Biochemist: Which surface of the target, RNA polymerase subunit sigma-24 from the Terrabacteria group, does this 72-residue minibinder cover?

The target, possibly a single domain: MSLRPFEEIVTEYGPVVLRVCRAVVGPADAEDAWSETFLAAMKAYPRLPDDARVEAWLVTIAHRKAIDVARAGARRPIAVPEVPEPAASSGGSQQQPAPEWERDGELWDALKALPQRQRAAVAYHYLAGLPYKEIAAVTGGSTDAARRAAADGIKSLRRRLAHHTEERGEEP

The starting binder: MTEEELIEKFAEEFSKKYPKEGKEFKRRLEEAKKEGPEDFIEMGAIQMLFFYEELAKEDKLLRDILFKMIRS

In silico complex, binder last:
């Protein structure tokens, strides 16, 4: 089979790569990591074997770009002491609120609470579909360590989400 | 319904509306099954949240299945 146009790759895999980036570097840097991932992918795409696992390939690039973005952010110059308050919500609002359990912050807050190794293992295995062996290659360590990190992370997520649902659930 | 049965029901109903994404969902479930029944359940639960948020926010049937899974 011939390679598909790269635009189709961005359309198909863009959303999952963005969520992986957000899980690893956080919401502030996710779009930069995403953009750099696809720029690097575009340059490498003509050499990609026809039978390559595109998702695993993109996650490998995203992992490296996420490290680079995090490293650049850690070298951020002296913090600016002034934070202006924007006039939020002064415009017309026509958005309907999402259901409370679906709100973007609950899942992402739970992910941010995980230690970095657990967070990466969960993101790469469950959001991007990588087998634990490939995660171990990406993050350094054994396949069993990656499997354990993901299991511990999922247990913490489930407990946190169940606690939040219980707070909103009135009856058993 | 067991968690496994809820995941399978979601996969069937989702695949009817989103055939390409449904193939990917089922492929990921097959991979997780090789790791064991616990990984199958966790993969299914996370994928249900992922696909619901991205594609199926307004689908009442898929939302109901997802909600039952979260409560279990």
């Amino acid at each position: 089979m011939s390679l598909r146009p790269f635009e189709e790759i961005v359309t198909e895999y863009g959303p999952v790569v963005l969520r992986v980036c957000r899980a690893v570097v956080g919401p502030a840097d996710a779009e930069d990591a995403w953009s750099e991932t696809f720029l690097a992918a575009m340059k490498a795409y003509p050499r990609l074997p026809d039978d390559a696992r595109v998702e695993a390939w993109l996650v490998t690039i995203a992992h490296r770009k996420a490290i680079d973005v995090a490293r650049a952010g850690a070298r951020r110059p002296i913090a600016v002491p002034e934070v202006p308050e924007p006039a939020a919500s002064s415009g017309g609002s026509q958005q309907q609120p999402a259901p409370e359990w679906e709100r973007d912050g609950e899942l992402w807050d739970a992910l941010k609470a995980l230690p970095q190794r657990q967070r990466a293992a969960v993101a790469y295995h469950y959001l991007a579909g990588l087998p634990y062996k490939e995660i171990a290659a990406v993050t350094g360590g054994s396949t069993d360590a990656a499997r354990r990190a993901a299991a511990d992370g999922i247990k913490s997520l489930r407990r946190r989400l169940a606690h939040h649902t219980e707070e909103r659930g009135e009856e058993p | 319904m067991t968690e496994e049965e809820l995941i399978e029901k979601f996969a069937e109903e989702f695949s009817k509306k989103y055939p390409k994404e449904g193939k990917e969902f089922k492929r990921r479930l097959e991979e997780a099954k090789k790791e064991g029944p616990e990984d199958f359940i966790e993969m299914g639960a996370i994928q249900m949240l992922f696909f619901y948020e991205e594609l199926a926010k307004e689908d009442k049937l898929l939302r109901d299945i997802l909600f039952k899974m979260i409560r279990s």

Structural biologist: A largely helical one. The binder's third helix lies across target His125, Tyr126, Ile154, Arg158 and Arg19, while its second helix reaches target Glu55 and Leu127. All structures and binding outcomes here are computed, with none measured in an experiment.

Biochemist: Could changing binder glutamine 47 to phenylalanine boost binding?

Structural biologist: No, it is predicted to reduce binding. Gln47, on helix 3, hydrogen-bonds to the backbone of target Tyr126. Phenylalanine cannot, which may be why the mutant has no reliable docked position.

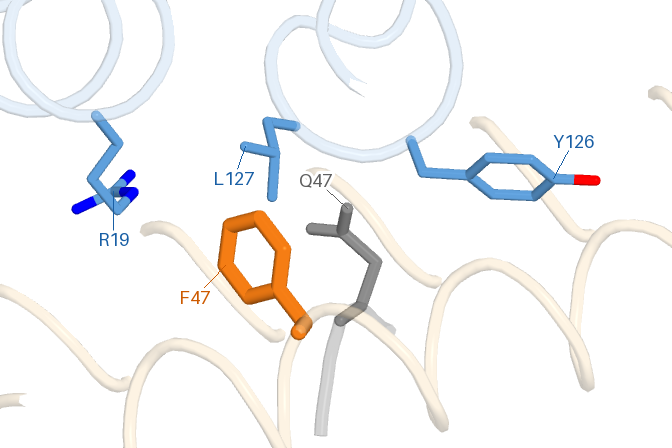
Glutamine 47 to phenylalanine, with the old side chain gray, the new one orange, and target Arg19, Tyr126 and Leu127 blue. Dashes in these pictures mark polar contacts in a single prediction; the text goes by what most predictions agree on, which may be fewer bonds.

Biochemist: Does arginine 28 to proline give better affinity than the starting design?

Structural biologist: No, predicted affinity is about equal. Arg28, on helix 2, forms a salt bridge with target Glu55 and a hydrogen bond to the Leu127 backbone. Proline only grazes the target, and the binder shifts. Its Phe50 moves from target Arg19 to Leu127, perhaps compensating.

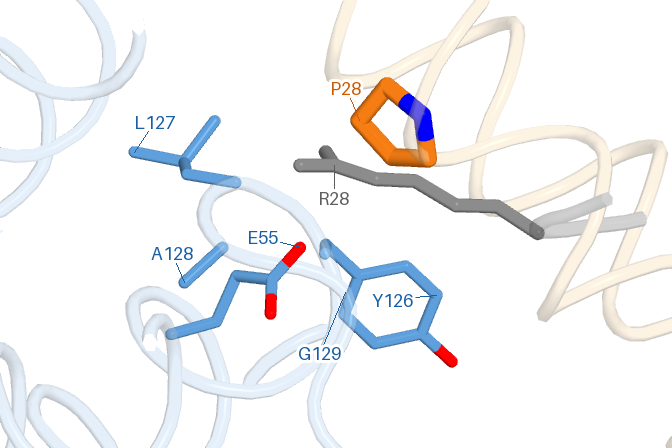
Arginine 28 to proline, near target Glu55 and Tyr126 through Gly129.

Biochemist: Would changing phenylalanine 50 to aspartate improve the current lead?

Structural biologist: No, the prediction is a setback. Phe50, on helix 3, rests against target Arg19. Aspartate could in principle pair with that arginine, yet no convincing complex emerges, suggesting that nonpolar packing matters more here.

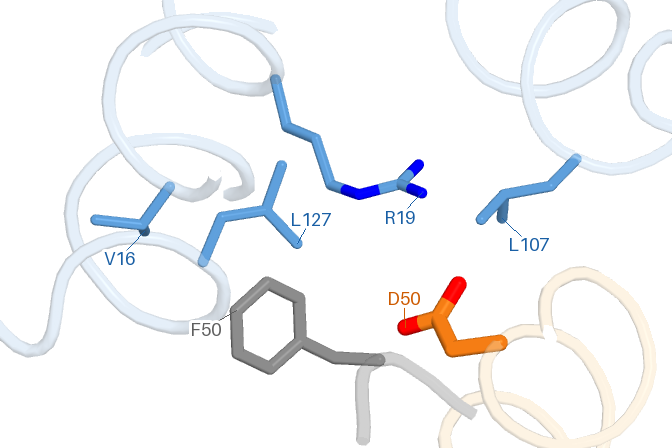
Phenylalanine 50 to aspartate, laid onto the earlier design's pose, with target Val16, Arg19, Leu107 and Leu127.

Biochemist: Is methionine 43 to histidine predicted to strengthen or weaken binding?

Structural biologist: It is predicted to weaken it. Met43, on helix 3, lies against target Tyr126. With histidine the docking becomes uncertain, possibly because a rigid, polar ring cannot follow that surface as methionine does.

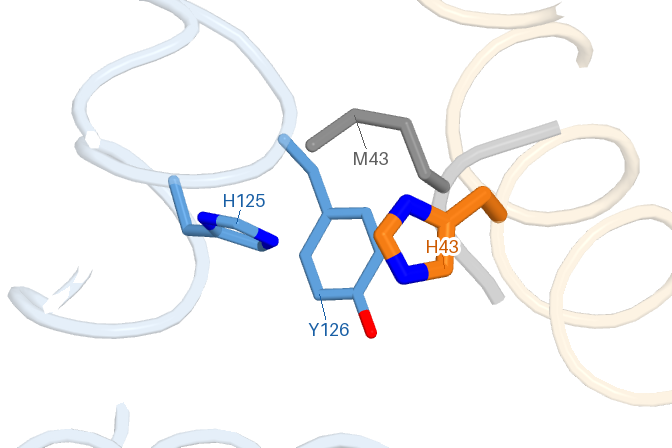
Methionine 43 to histidine, beside target His125 and Tyr126.

Biochemist: Does phenylalanine 50 to methionine hurt or help?

Structural biologist: It helps predicted binding, and this mutant becomes the current lead. Methionine keeps the contact with target Arg19, while binder Leu49 gains packing against target Leu107 and binder Glu53 a hydrogen bond to target Trp108. A flexible nonpolar chain may let the helix settle better.

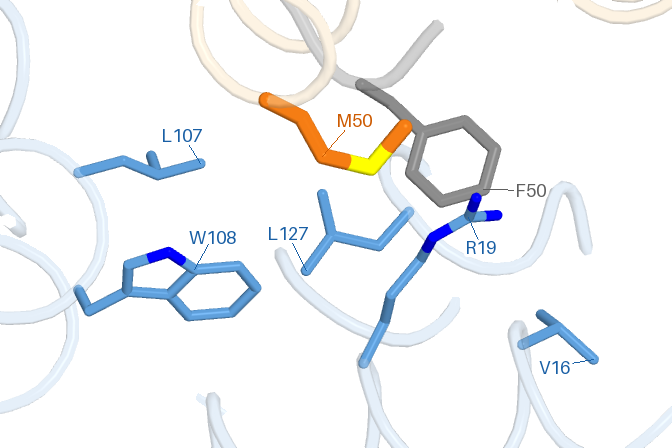
Phenylalanine 50 to methionine, with target Val16, Arg19, Leu107, Trp108 and Leu127.

Biochemist: Could phenylalanine 51 to leucine tighten binding?

Structural biologist: Yes, tighter binding is expected, so Leu51 joins Met50 in the current lead. Phe51, on helix 3, only brushes target Arg19, and leucine makes no lasting contact, so the benefit is probably indirect. Binder Met50 now reaches target Leu107, and binder Glu53 trades its bond to target Trp108 for packing against Glu106.

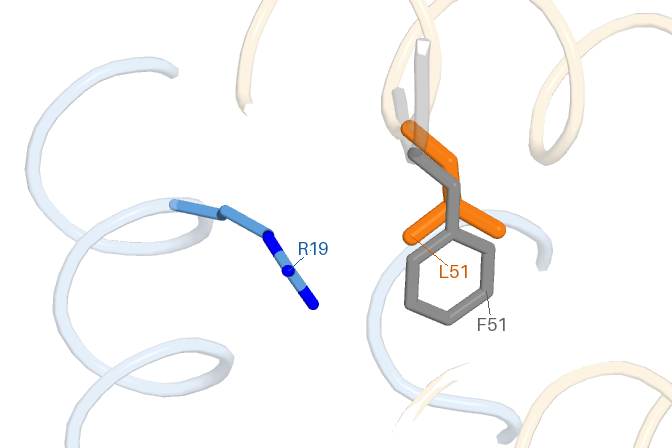
Phenylalanine 51 to leucine, near target Arg19.

Biochemist: Does arginine 63 to asparagine give better affinity than the current lead?

Structural biologist: No, modelled affinity is poorer. Arg63, on helix 4, sits near target Arg168, and asparagine removes that like-charge pairing without making a steady contact. The cost may lie elsewhere: binder Leu49 loses target Leu161, and binder Met50 loses target Leu107, although some hydrogen bonds are gained.

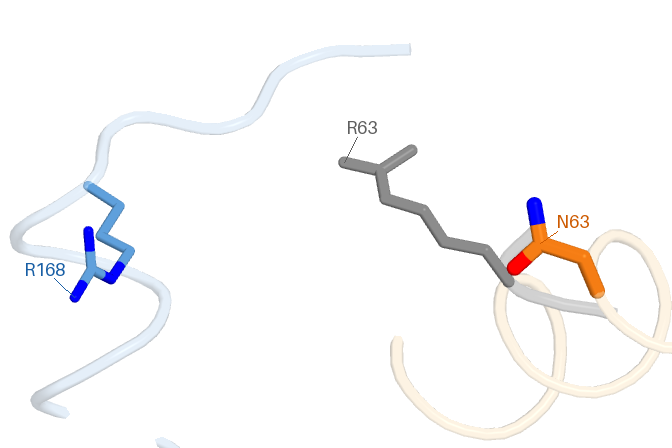
Arginine 63 to asparagine, near target Arg168.

Biochemist: Would the glutamate 53 to isoleucine mutant be an improvement?

Structural biologist: No, a large predicted setback. Glu53, on helix 3, nestles against target Gly105, Glu106 and Leu107, hydrogen-bonding to the backbone of the latter two despite Glu106's like charge. Isoleucine's side chain cannot make those bonds, which may explain why no dependable binding mode appears.

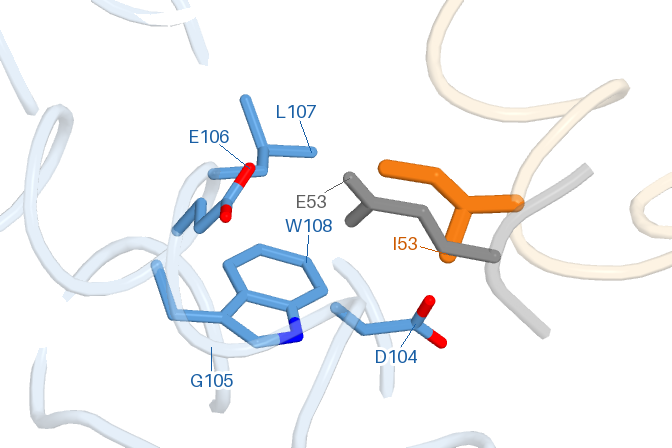
Glutamate 53 to isoleucine, with target Asp104 through Trp108.

Biochemist: Should methionine 43 to phenylalanine strengthen or weaken binding?

Structural biologist: It is predicted to weaken it greatly. Methionine's packing against target Tyr126 gives way to an uncertain complex. Being hydrophobic seems insufficient here; as with histidine, a ring may be the wrong shape.

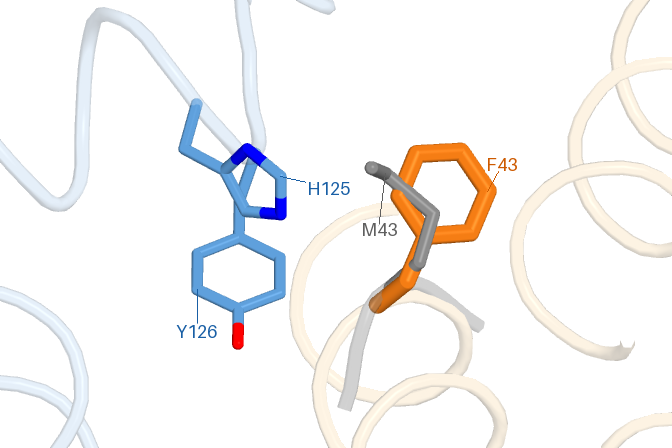
Methionine 43 to phenylalanine, beside target His125 and Tyr126.

Biochemist: Tell me whether phenylalanine 67 to tyrosine hurts or helps.

Structural biologist: Neither, by prediction, so Phe67 stays. On helix 4, it leans on target Thr165, whereas tyrosine just skims target Glu106. The threonine contact appears to contribute little.

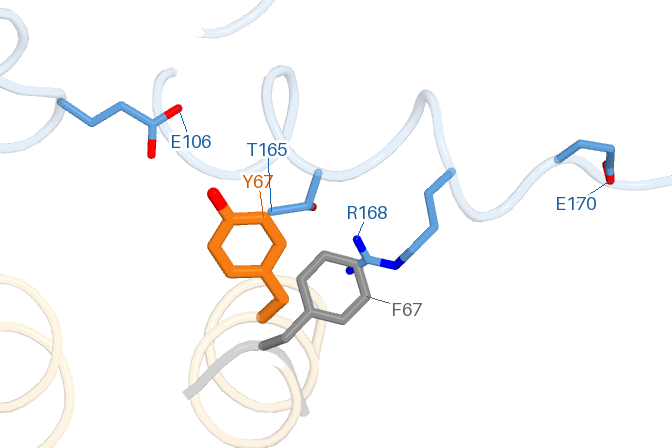
Phenylalanine 67 to tyrosine, with target Glu106, Thr165, Arg168 and Glu170.

Biochemist: Could leucine 49 to glycine boost binding?

Structural biologist: No, computed binding falls sharply. Leu49 sits against target Leu107 and Leu161, and without it the binder cannot be placed with confidence. Glycine removes that hydrophobic packing and may also loosen helix 3.

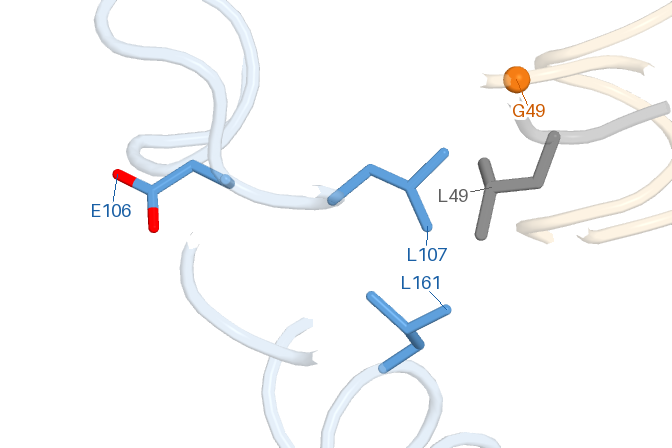
Leucine 49 to glycine, with target Glu106, Leu107 and Leu161.

Biochemist: Does arginine 71 to leucine bring better affinity?

Structural biologist: No, predicted affinity is poorer. Arg71, on helix 4, forms a salt bridge with target Glu170. Leucine meets target Thr165 instead, apparently too little to replace the charge pair.

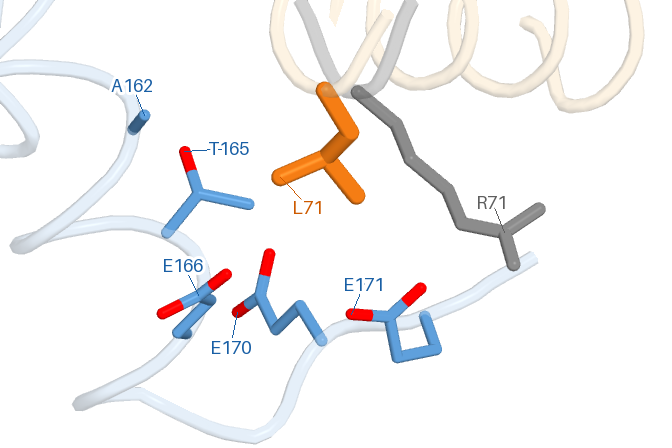
Arginine 71 to leucine, with target Ala162, Thr165, Glu166, Glu170 and Glu171.

Biochemist: Would swapping the current lead for the alanine 45 to phenylalanine mutant improve things?

Structural biologist: Yes, a large predicted improvement, and it becomes the current lead. Ala45, on helix 3, has no steady contact, whereas phenylalanine reaches target Arg158 and Leu161. Binder Ile46 also gains target Leu157. The ring probably covers nonpolar surface that alanine leaves open, including the arginine's hydrocarbon stem.

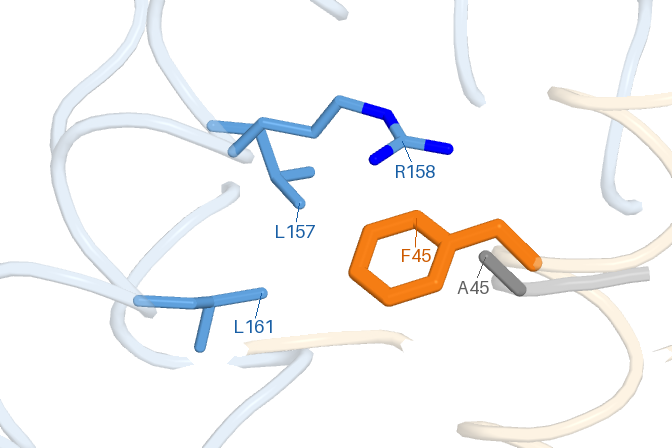
Alanine 45 to phenylalanine, with target Leu157, Arg158 and Leu161.

Biochemist: Is glutamate 53 to tyrosine expected to strengthen or weaken binding?

Structural biologist: It is expected to weaken it severely. In the current lead, Glu53 only brushes target Gly105 through Trp108. Tyrosine packs against and hydrogen-bonds to target Glu106, so local contacts don't explain the result. Its bulk may act at a distance: binder Glu42 loses its salt bridge to target Arg158, and binder Phe45 loses target Leu161.

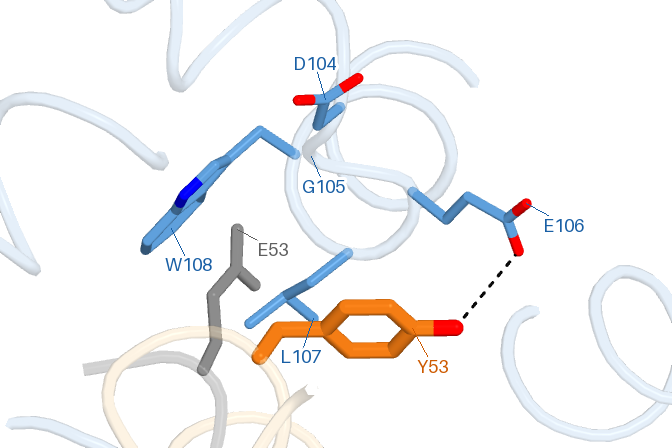
Glutamate 53 to tyrosine, with target Asp104 through Trp108.

Biochemist: Does phenylalanine 67 to methionine hurt or help?

Structural biologist: Neither in the models, so the current lead stands. Phe67 now has no persistent target contact. Methionine and binder Ile70 both pick up target Thr165, again suggesting that touching this threonine is worth little.

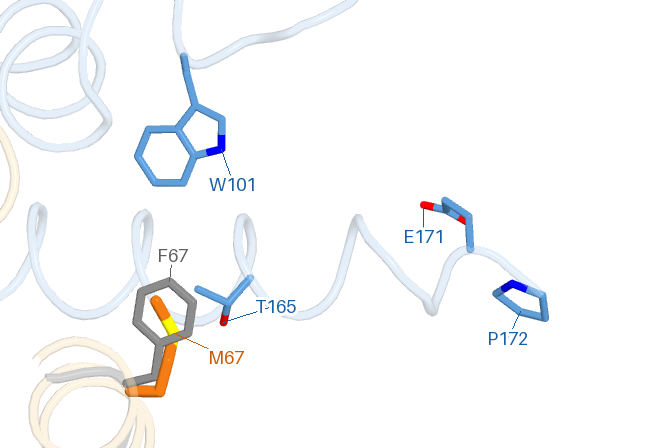
Phenylalanine 67 to methionine, with target Trp101, Thr165, Glu171 and Pro172.

Biochemist: Could methionine 43 to arginine increase binding?

Structural biologist: No, predicted binding drops steeply. Arginine still lies against target Tyr126, but the binder shifts. Its Asp39 loses packing with target His125 and a hydrogen bond to Tyr126, and its Ile46 loses target Leu157. A longer, charged chain seems hard to accommodate.

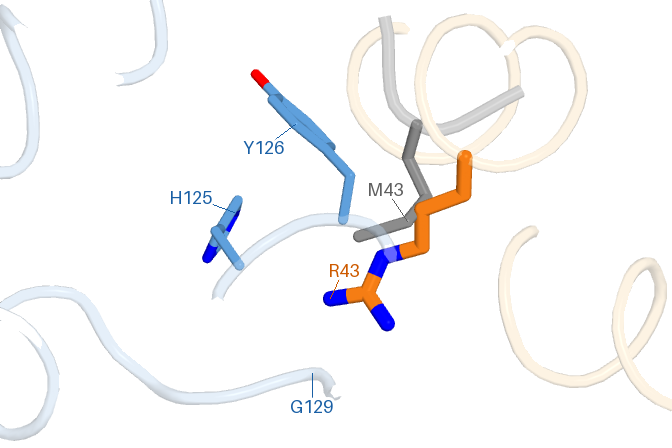
Methionine 43 to arginine, with target His125, Tyr126 and Gly129.

Biochemist: Does glutamate 42 to valine give better affinity than the current lead?

Structural biologist: No, computed affinity is far poorer. Glu42, on helix 3, packs against target Tyr126, Ile154 and Arg158, forming a salt bridge with the arginine. Valine keeps the first two but loses Arg158, probably the main cost. Binder Asp39 also stops packing against target His125.

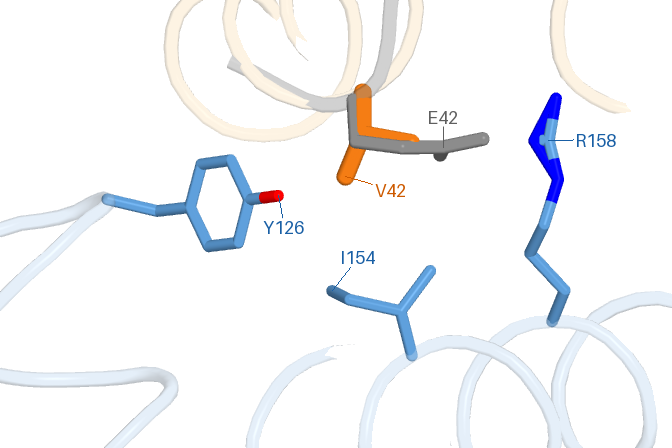
Glutamate 42 to valine, with target Tyr126, Ile154 and Arg158.

Biochemist: Would methionine 43 to glutamate improve the current lead?

Structural biologist: No, a major setback is predicted. Glutamate keeps the contact with target Tyr126, but the binder moves, separating its Arg28 from target Glu55 and its Asp39 from target His125 despite new hydrogen bonds to Tyr126. With both charges and both rings faring badly, this site seems to prefer a flexible, nonpolar chain.

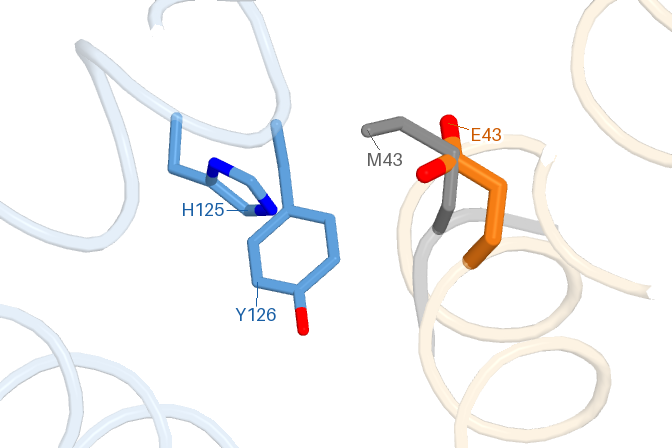
Methionine 43 to glutamate, beside target His125 and Tyr126.

Biochemist: Which design ranks best overall?

Structural biologist: The one combining phenylalanine 50 to methionine, phenylalanine 51 to leucine and alanine 45 to phenylalanine. It has a confidently modelled interface and is predicted to bind far better than the start.

Its sequence: MTEEELIEKFAEEFSKKYPKEGKEFKRRLEEAKKEGPEDFIEMGFIQMLMLYEELAKEDKLLRDILFKMIRS

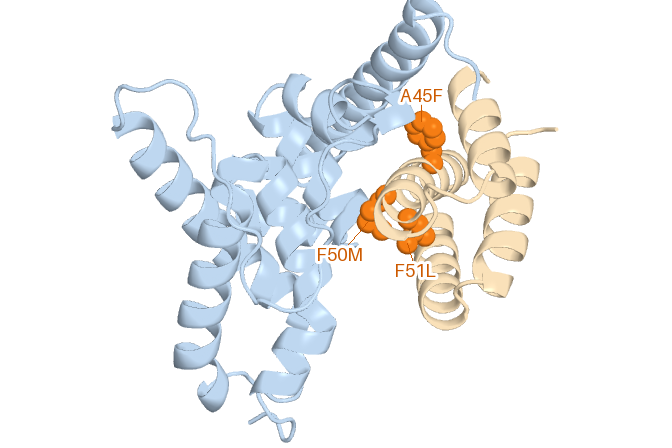
The whole final complex, with the target pale blue, the binder pale orange, and the changed side chains Phe45, Met50 and Leu51 as orange spheres.

Biochemist: So what does this target want from a binder?

Structural biologist: The predictions favor an interface carried by helix 3. Its nonpolar face has flexible Met43 against target Tyr126, aromatic Phe45 against target Arg158 and Leu161, Leu49 against target Leu107, and Met50 against target Arg19 and Leu107. Binder Ile46 shares that face, though no mutant tests it. At 51, leucine is preferred to phenylalanine, probably indirectly.

They also favor keeping the binder's polar residues: Glu42 for target Arg158, Gln47 for the target's Tyr126 backbone, Glu53, and, for less clear reasons, arginines 63 and 71. Positions 28 and 67 tolerate the changes tried. The predictions argue against rings or charges at 43, glycine at 49, aspartate at 50, and hydrophobic or aromatic replacements at 42, 47 and 53.